Substitutions in a nanobody against the KH domain of ribosomal protein uS3

The target was the KH type-2 domain of small ribosomal subunit protein uS3 from Sulfurihydrogenibium sp.

Target sequence: IRKFIEERYKQAGISSVLIERLGDRMRVKIMAARPGIVIGAKGAEVEKLNEIIKKLTSTKEVIVNVDEVK

Starting nanobody, numbered sequentially: QVQLVESGGGLVQAGGSLRLSCAVSGRSISNYAVGWFRQAPGKEREFVAGINWTGDRTYVADSAKGRFTISRDNAKNSVYLQMDSLKPEDTALYYCAAVYQYSPRIDFDPDKMAYWGQGTQVTVSS

Structure prediction before any mutation:
Amino acid sequence: IRKFIEERYKQAGISSVLIERLGDRMRVKIMAARPGIVIGAKGAEVEKLNEIIKKLTSTKEVIVNVDEVK
Amino acid sequence: QVQLVESGGGLVQAGGSLRLSCAVSGRSISNYAVGWFRQAPGKEREFVAGINWTGDRTYVADSAKGRFTISRDNAKNSVYLQMDSLKPEDTALYYCAAVYQYSPRIDFDPDKMAYWGQGTQVTVSS
Repeated sequence: IRKFIEERYKQAGISSVLIERLGDRMRVKIMAARPGIVIGAKGAEVEKLNEIIKKLTSTKEVIVNVDEVK
Repeated sequence: QVQLVESGGGLVQAGGSLRLSCAVSGRSISNYAVGWFRQAPGKEREFVAGINWTGDRTYVADSAKGRFTISRDNAKNSVYLQMDSLKPEDTALYYCAAVYQYSPRIDFDPDKMAYWGQGTQVTVSS
């Protein structure tokens, strides 16, 4: 997952990808220099990423958070 | 593929109550913030109330504080707006809207919402 995100969003300047299990859920926290590239218009890209991660990991509930590196 | 359908609107006398429902199909709402907006004739669409993806934080516009309560039921994939102490000024077309919540902060700006329902009319007579 981490490599996939870093390759897909090279232009966003990914600083870190933290993956945590929260009970039956997975949280993926992405820190990026340009988070707008990961988020997309009206969240369309991060919504797509959520669905991709669900499929790749066979996880029913995935939480994707995106934040800016400062 | 995501569809939002509002229901529960109607005609009610001032001081009355209505409960609006927003049923979501095509995708689970468990990662989405959901808001209610309204638009009266000749006015711009305005925020009424919103609820974050977990339901532990709600947001109510000043005009509706103390009168309107928003809630969600993820098992039924639905969001509700309980409207009490209704006033003629509450007369409007009420829309639900949703956006993927990628951050603990949420901004219920109409321009930032990704999915919209068709609206349900609420009319409050004096």

All structures described here, and all gains, losses and neutral effects, were computed rather than measured.

The first step applied N31Y+Y102I to the starting design, the initial reference. The binder's N31, in CDR1, hydrogen-bonded to the backbone of target V62. Its Y102, in CDR3, lay against target I39 and V46 and bonded through its backbone to N65 and V66. Predicted binding went down sharply. The model could not place the variant reliably, so neither substitution could be singled out.

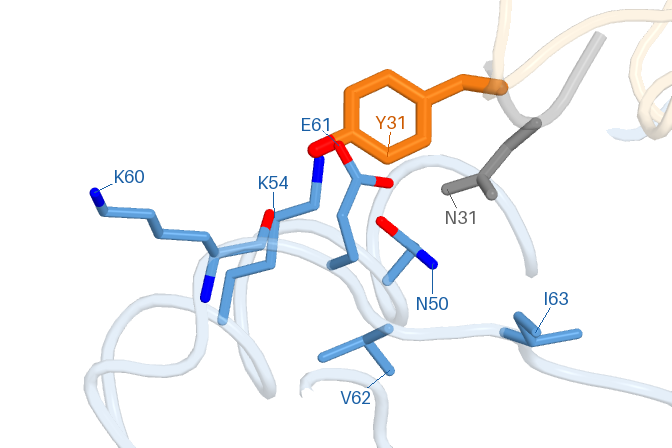
N31Y overlaid on the reference pose, with the old side chain gray, the new one orange and target residues, including V62 and I63, blue. Only one of the repeated predictions is pictured each time, with dashes for its possible hydrogen bonds; the text goes by what most predictions agree on, which may be fewer bonds.

Step two was S30K+Y115G. In CDR1, S30 only grazed target E61, while Y115 in CDR3 leaned on target E47 and hydrogen-bonded to it. Introduced into the reference, the pair produced a large loss in predicted binding. No dependable complex emerged. Removing the tyrosine from E47 was a plausible cause, though it was not tested alone.

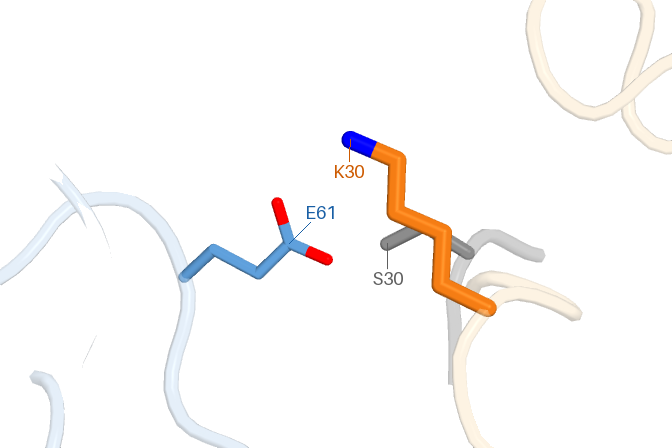
S30K beside target E61.

Step three, S30R, changed only that serine at the edge of target E61. The variant's modelled grip was about as tight as before. Arginine reached E61 and formed a salt bridge, perhaps gaining no more than it cost to immobilize a flexible side chain and pull the charges from water. S30 stayed.

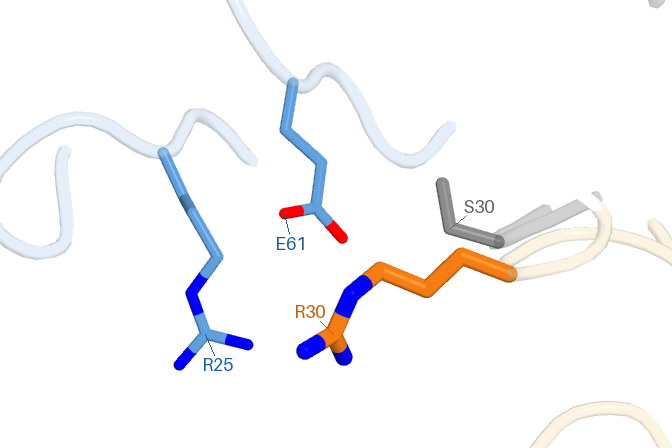
S30R with target R25 and E61.

Step four, W53A, removed a CDR2 ring that rested on target I63. The variant gained predicted affinity and became the reference. Alanine made no lasting contact, but the binder's Y100 now packed against target V64. The bulky tryptophan may have hindered the seating of the neighboring loops.

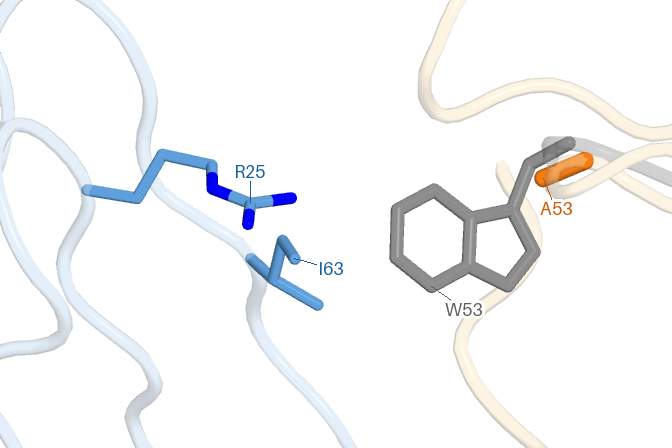
W53A with target R25 and I63.

Step five was R27K+Y102W. The binder's R27, in CDR1, lay along target E47 in a salt bridge, and its Y102 covered target I39 and V46. Predicted binding went up, and both substitutions were carried forward. Lysine still touched E47, without the salt bridge in this model. Tryptophan kept the tyrosine's contacts and also reached target G43, although the binder's Y100 lost its packing against target V64. The larger ring may have covered this nonpolar patch better.

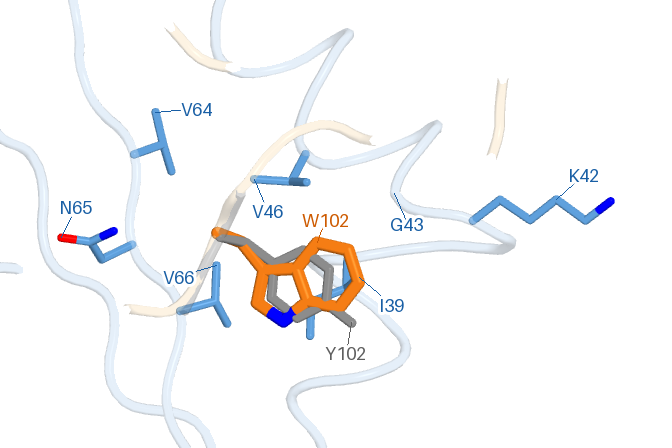
Y102W among target I39, G43, V46, N65 and V66.

Step six was Y32S+Y100H. Y32, in CDR1, touched and hydrogen-bonded to target E47. Y100, in CDR3, lay across the target helix at V46, E47 and N50 and hydrogen-bonded to N50 and the backbone of V64. Placed in the reference, these substitutions produced a large computed loss in binding. No trustworthy pose remained, possibly because the shorter side chains could not reach the tyrosines' partners.

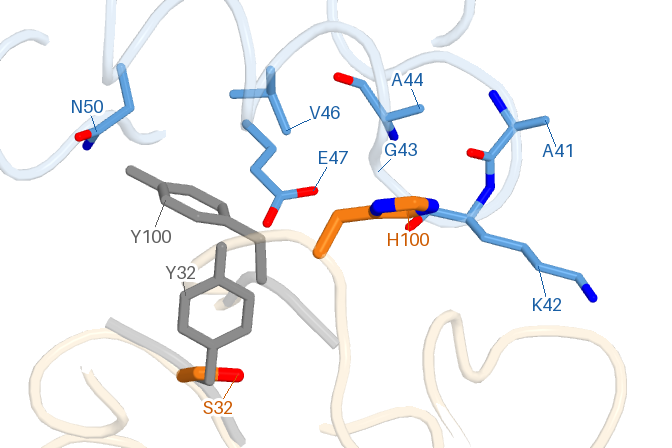
Y32S+Y100H overlaid on the reference pose near target V46, E47 and N50.

Step seven, S103N+A114E, altered CDR3 residues that brushed target N65 and K42, respectively. The predicted grip was far looser than before. A glutamate near a lysine might have looked attractive, but the variant had no reliable placement, and the slight original contacts did not explain the loss.

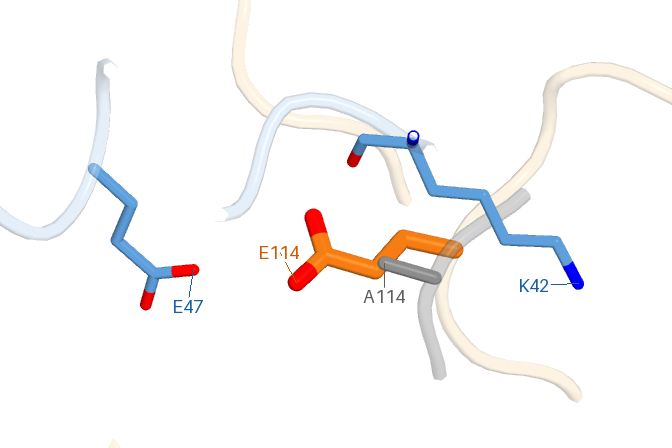
A114E with target K42 and E47.

Step eight, Y100W, enlarged the ring that linked target N50 to the V64 backbone. The variant lost much of its predicted affinity. Tryptophan still lay against target V46, E47 and N50, but the hydrogen bonds disappeared, as did the packing of binder Y115 against E47. This suggested that the tyrosine's hydroxyl mattered and that aromatic bulk could not replace it.

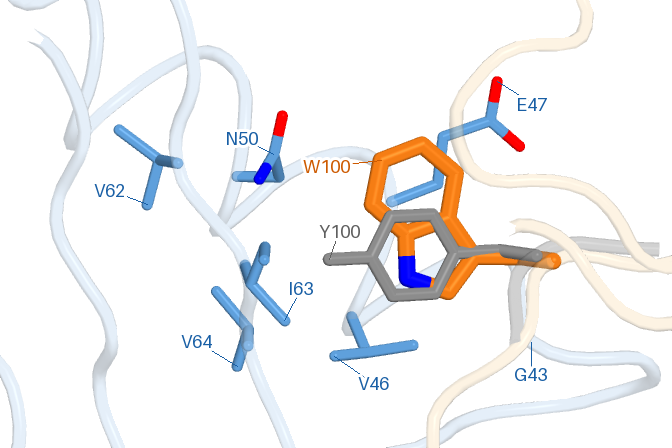
Y100W with target V46, E47, N50 and V64.

Step nine, N31D, replaced the amide that bonded to the backbone of target V62. Computed binding fell steeply, and the model settled on no convincing complex. Aspartate has nearly the shape of asparagine, but its charged side chain cannot donate a hydrogen bond. The likely problem was a lost donor, perhaps compounded by charge next to a backbone carbonyl.

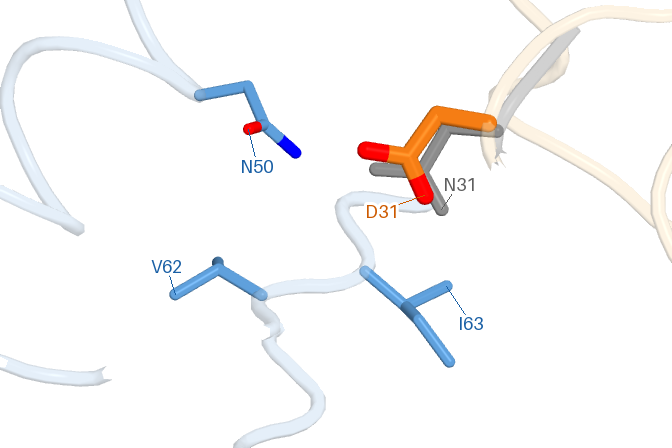
N31D overlaid on the reference pose near target N50, V62 and I63.

Step ten was Y32Q+P104D. The binder's Y32 rested on target E47 and hydrogen-bonded to it, whereas P104 in CDR3 had no persistent target contact. Together the substitutions produced a gain in predicted binding, and the variant became the reference. Glutamine kept the hydrogen bond without the packing, and aspartate found no stable partner on the target. A ring at position 32 thus appeared dispensable, but the contacts did not explain the gain.

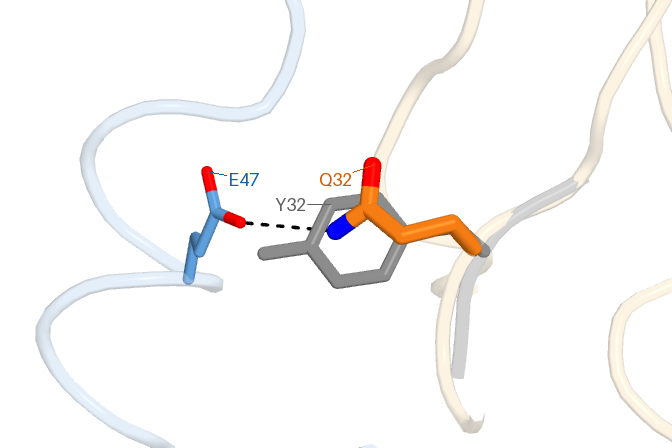
Y32Q beside target E47.

Step eleven, Q32K+W102S, replaced that glutamine at target E47 and the tryptophan spanning target I39, G43 and V46. The modelled grip became much looser. Lysine formed a salt bridge with E47, but serine retained only the contact with V46 and the backbone pairing with target V66. The binder's N31 also lost its bond to target V62. Uncovering the nonpolar patch probably outweighed any benefit from the charge pair, though the effects were not separated.

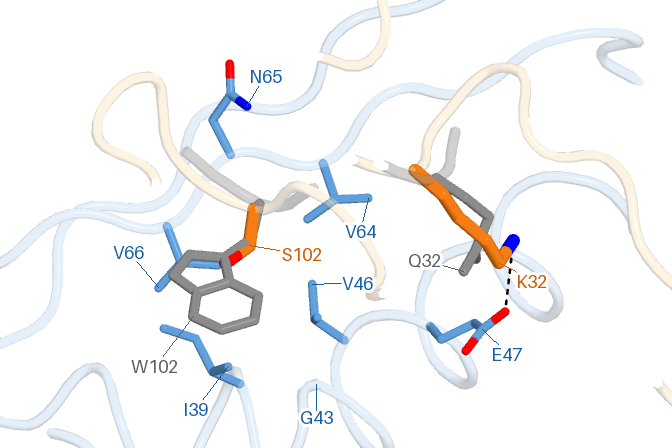
Q32K+W102S with target I39, G43, V46, E47 and V66.

Step twelve was D111M+Y115R, both in CDR3. D111 skimmed target K42, and Y115 both packed against and hydrogen-bonded to target E47. The variant lost predicted affinity. Methionine remained marginal, while arginine formed a salt bridge with E47 and binder K27 gained one with target E51. These charge pairs may have been poor compensation for the ring's packing or for the negative charge removed near K42.

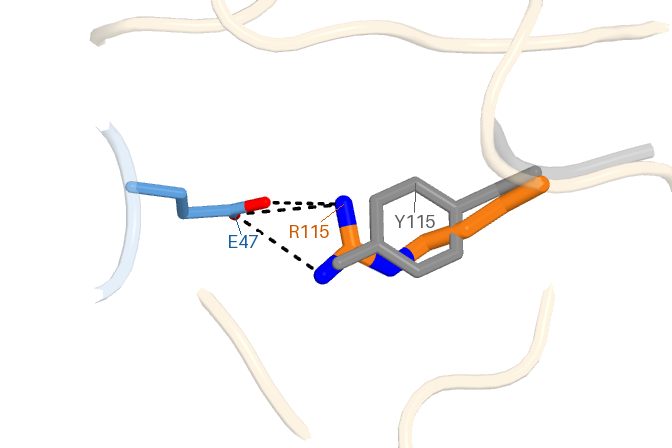
Y115R beside target E47.

Step thirteen, Y100L, returned to the tyrosine lying across target V46, E47 and N50. Predicted binding dropped a long way. Leucine touched V46 and N50 but made no hydrogen bonds. In the binder's CDR1, K27 lost its packing against E47, and N31 and Q32 lost their hydrogen bonds to the target. The tyrosine therefore seemed to help position that loop as well.

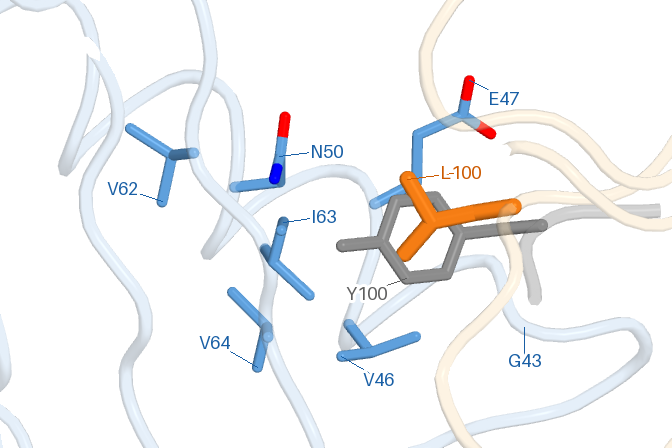
Y100L with target V46, E47, N50 and V64.

Step fourteen, W102Y, restored the original residue where tryptophan covered target I39, G43 and V46. In the reference, this reversal produced a loss in computed binding. Tyrosine touched the same residues and still paired with target V66, but its backbone bond to target N65 was missing. This isolated a benefit of tryptophan. Since tyrosine had made that bond in the starting design, ring size was perhaps the more general explanation.

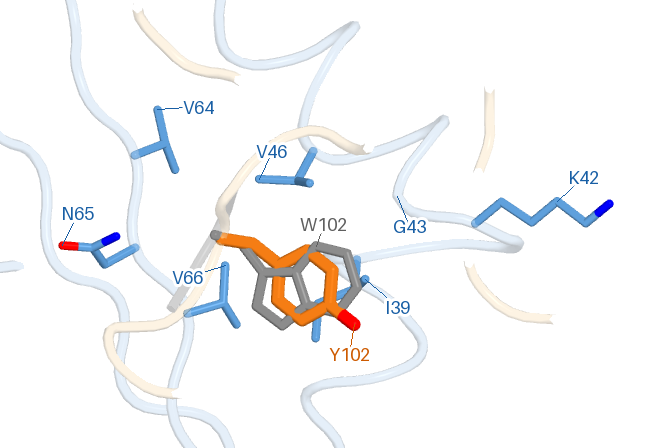
W102Y among target I39, G43, V46, N65 and V66.

Step fifteen was K27Y+M113W. In the current reference, binder K27 lay along target E47 and did form a salt bridge, while M113 in CDR3 just reached target K42. The variant's predicted grip was far looser. No credible pose was available to distinguish lost charge pairing from crowding by the new rings.

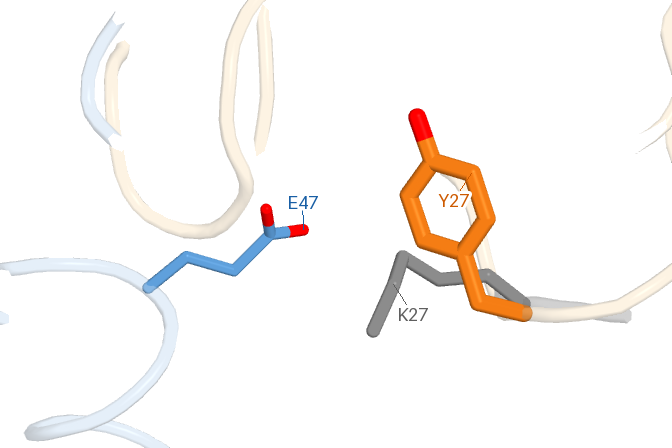
K27Y overlaid on the reference pose beside target E47.

Step sixteen, D111L+K112F, replaced charged CDR3 residues that made only glancing contact with target K42. The variant lost a great deal of predicted affinity. The nonpolar replacements were just as peripheral, and binder N31 lost its bond to target V62. The local contacts offered little explanation, though a change in loop shape was possible.

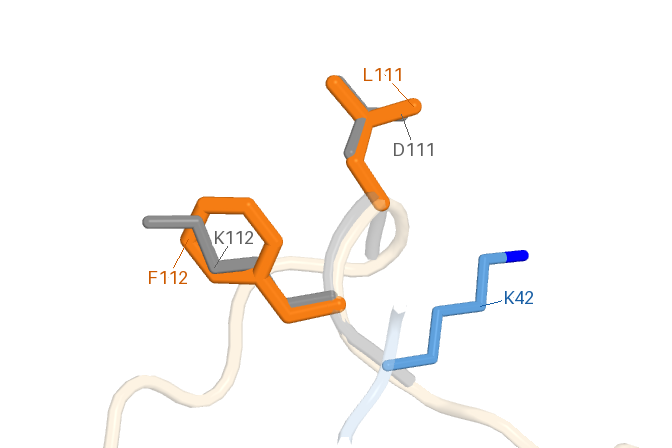
D111L+K112F near target K42.

Step seventeen, K27D+Y100H, changed the lysine paired with target E47 and the tyrosine bonded to target N50 and V64. Predicted binding went down greatly. Aspartate made no sustained contact, consistent with repulsion from E47. Histidine kept the packing but not the hydrogen bonds, as tryptophan had at that position. Either change could have contributed.

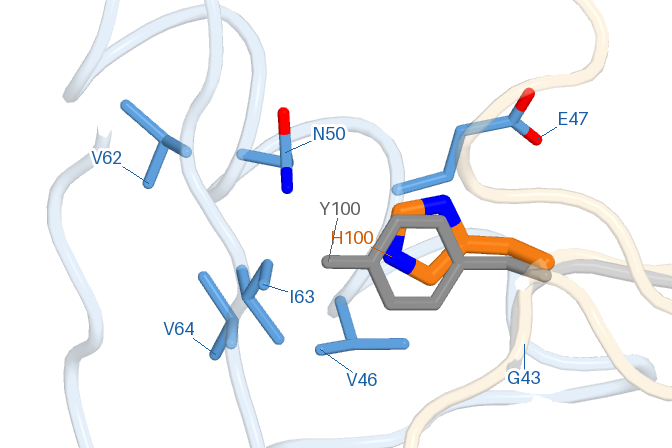
Y100H with target V46, E47, N50 and V64.

The best design overall was the reference established at step ten, carrying R27K+Y32Q+W53A+Y102W+P104D. It was predicted to bind far better than the starting nanobody, and its interface was modelled with confidence.

Final sequence: QVQLVESGGGLVQAGGSLRLSCAVSGKSISNQAVGWFRQAPGKEREFVAGINATGDRTYVADSAKGRFTISRDNAKNSVYLQMDSLKPEDTALYYCAAVYQWSDRIDFDPDKMAYWGQGTQVTVSS

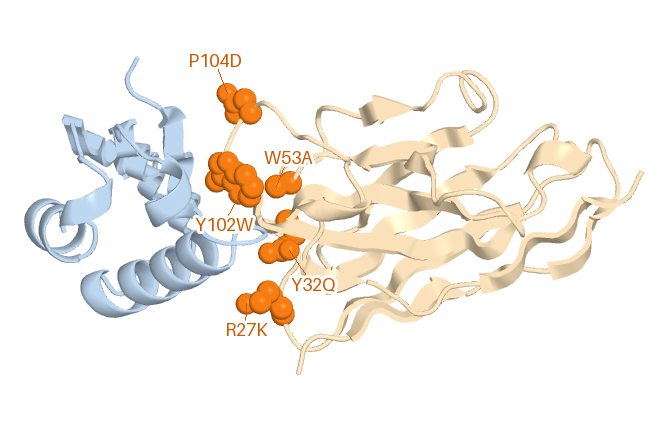
The final complex, with the target pale blue, the binder pale orange and side chains that differ from the start as orange spheres.

The predictions favored a binder with aromatic anchors in CDR3. Position 100 did best as tyrosine, which packed against the target helix while hydrogen-bonding to N50 and the V64 backbone. Position 102 did best as tryptophan, covering target I39, G43 and V46 while its backbone bonded to the strand at N65 and V66. In CDR1, the predictions favored a neutral amide at position 31 for the backbone of target V62. Around target E47, the preferred set was a positive residue at binder position 27, a hydrogen-bond donor at 32 and tyrosine at 115, although these were changed only in pairs. At binder position 53, small alanine was preferred to tryptophan.

The predictions argued against replacing the binder's Y100, shrinking W102 or making N31 acidic. Variants with large nonpolar substitutions at binder positions 111 to 113 also fared poorly, and an added salt bridge was not by itself a sign of better predicted binding.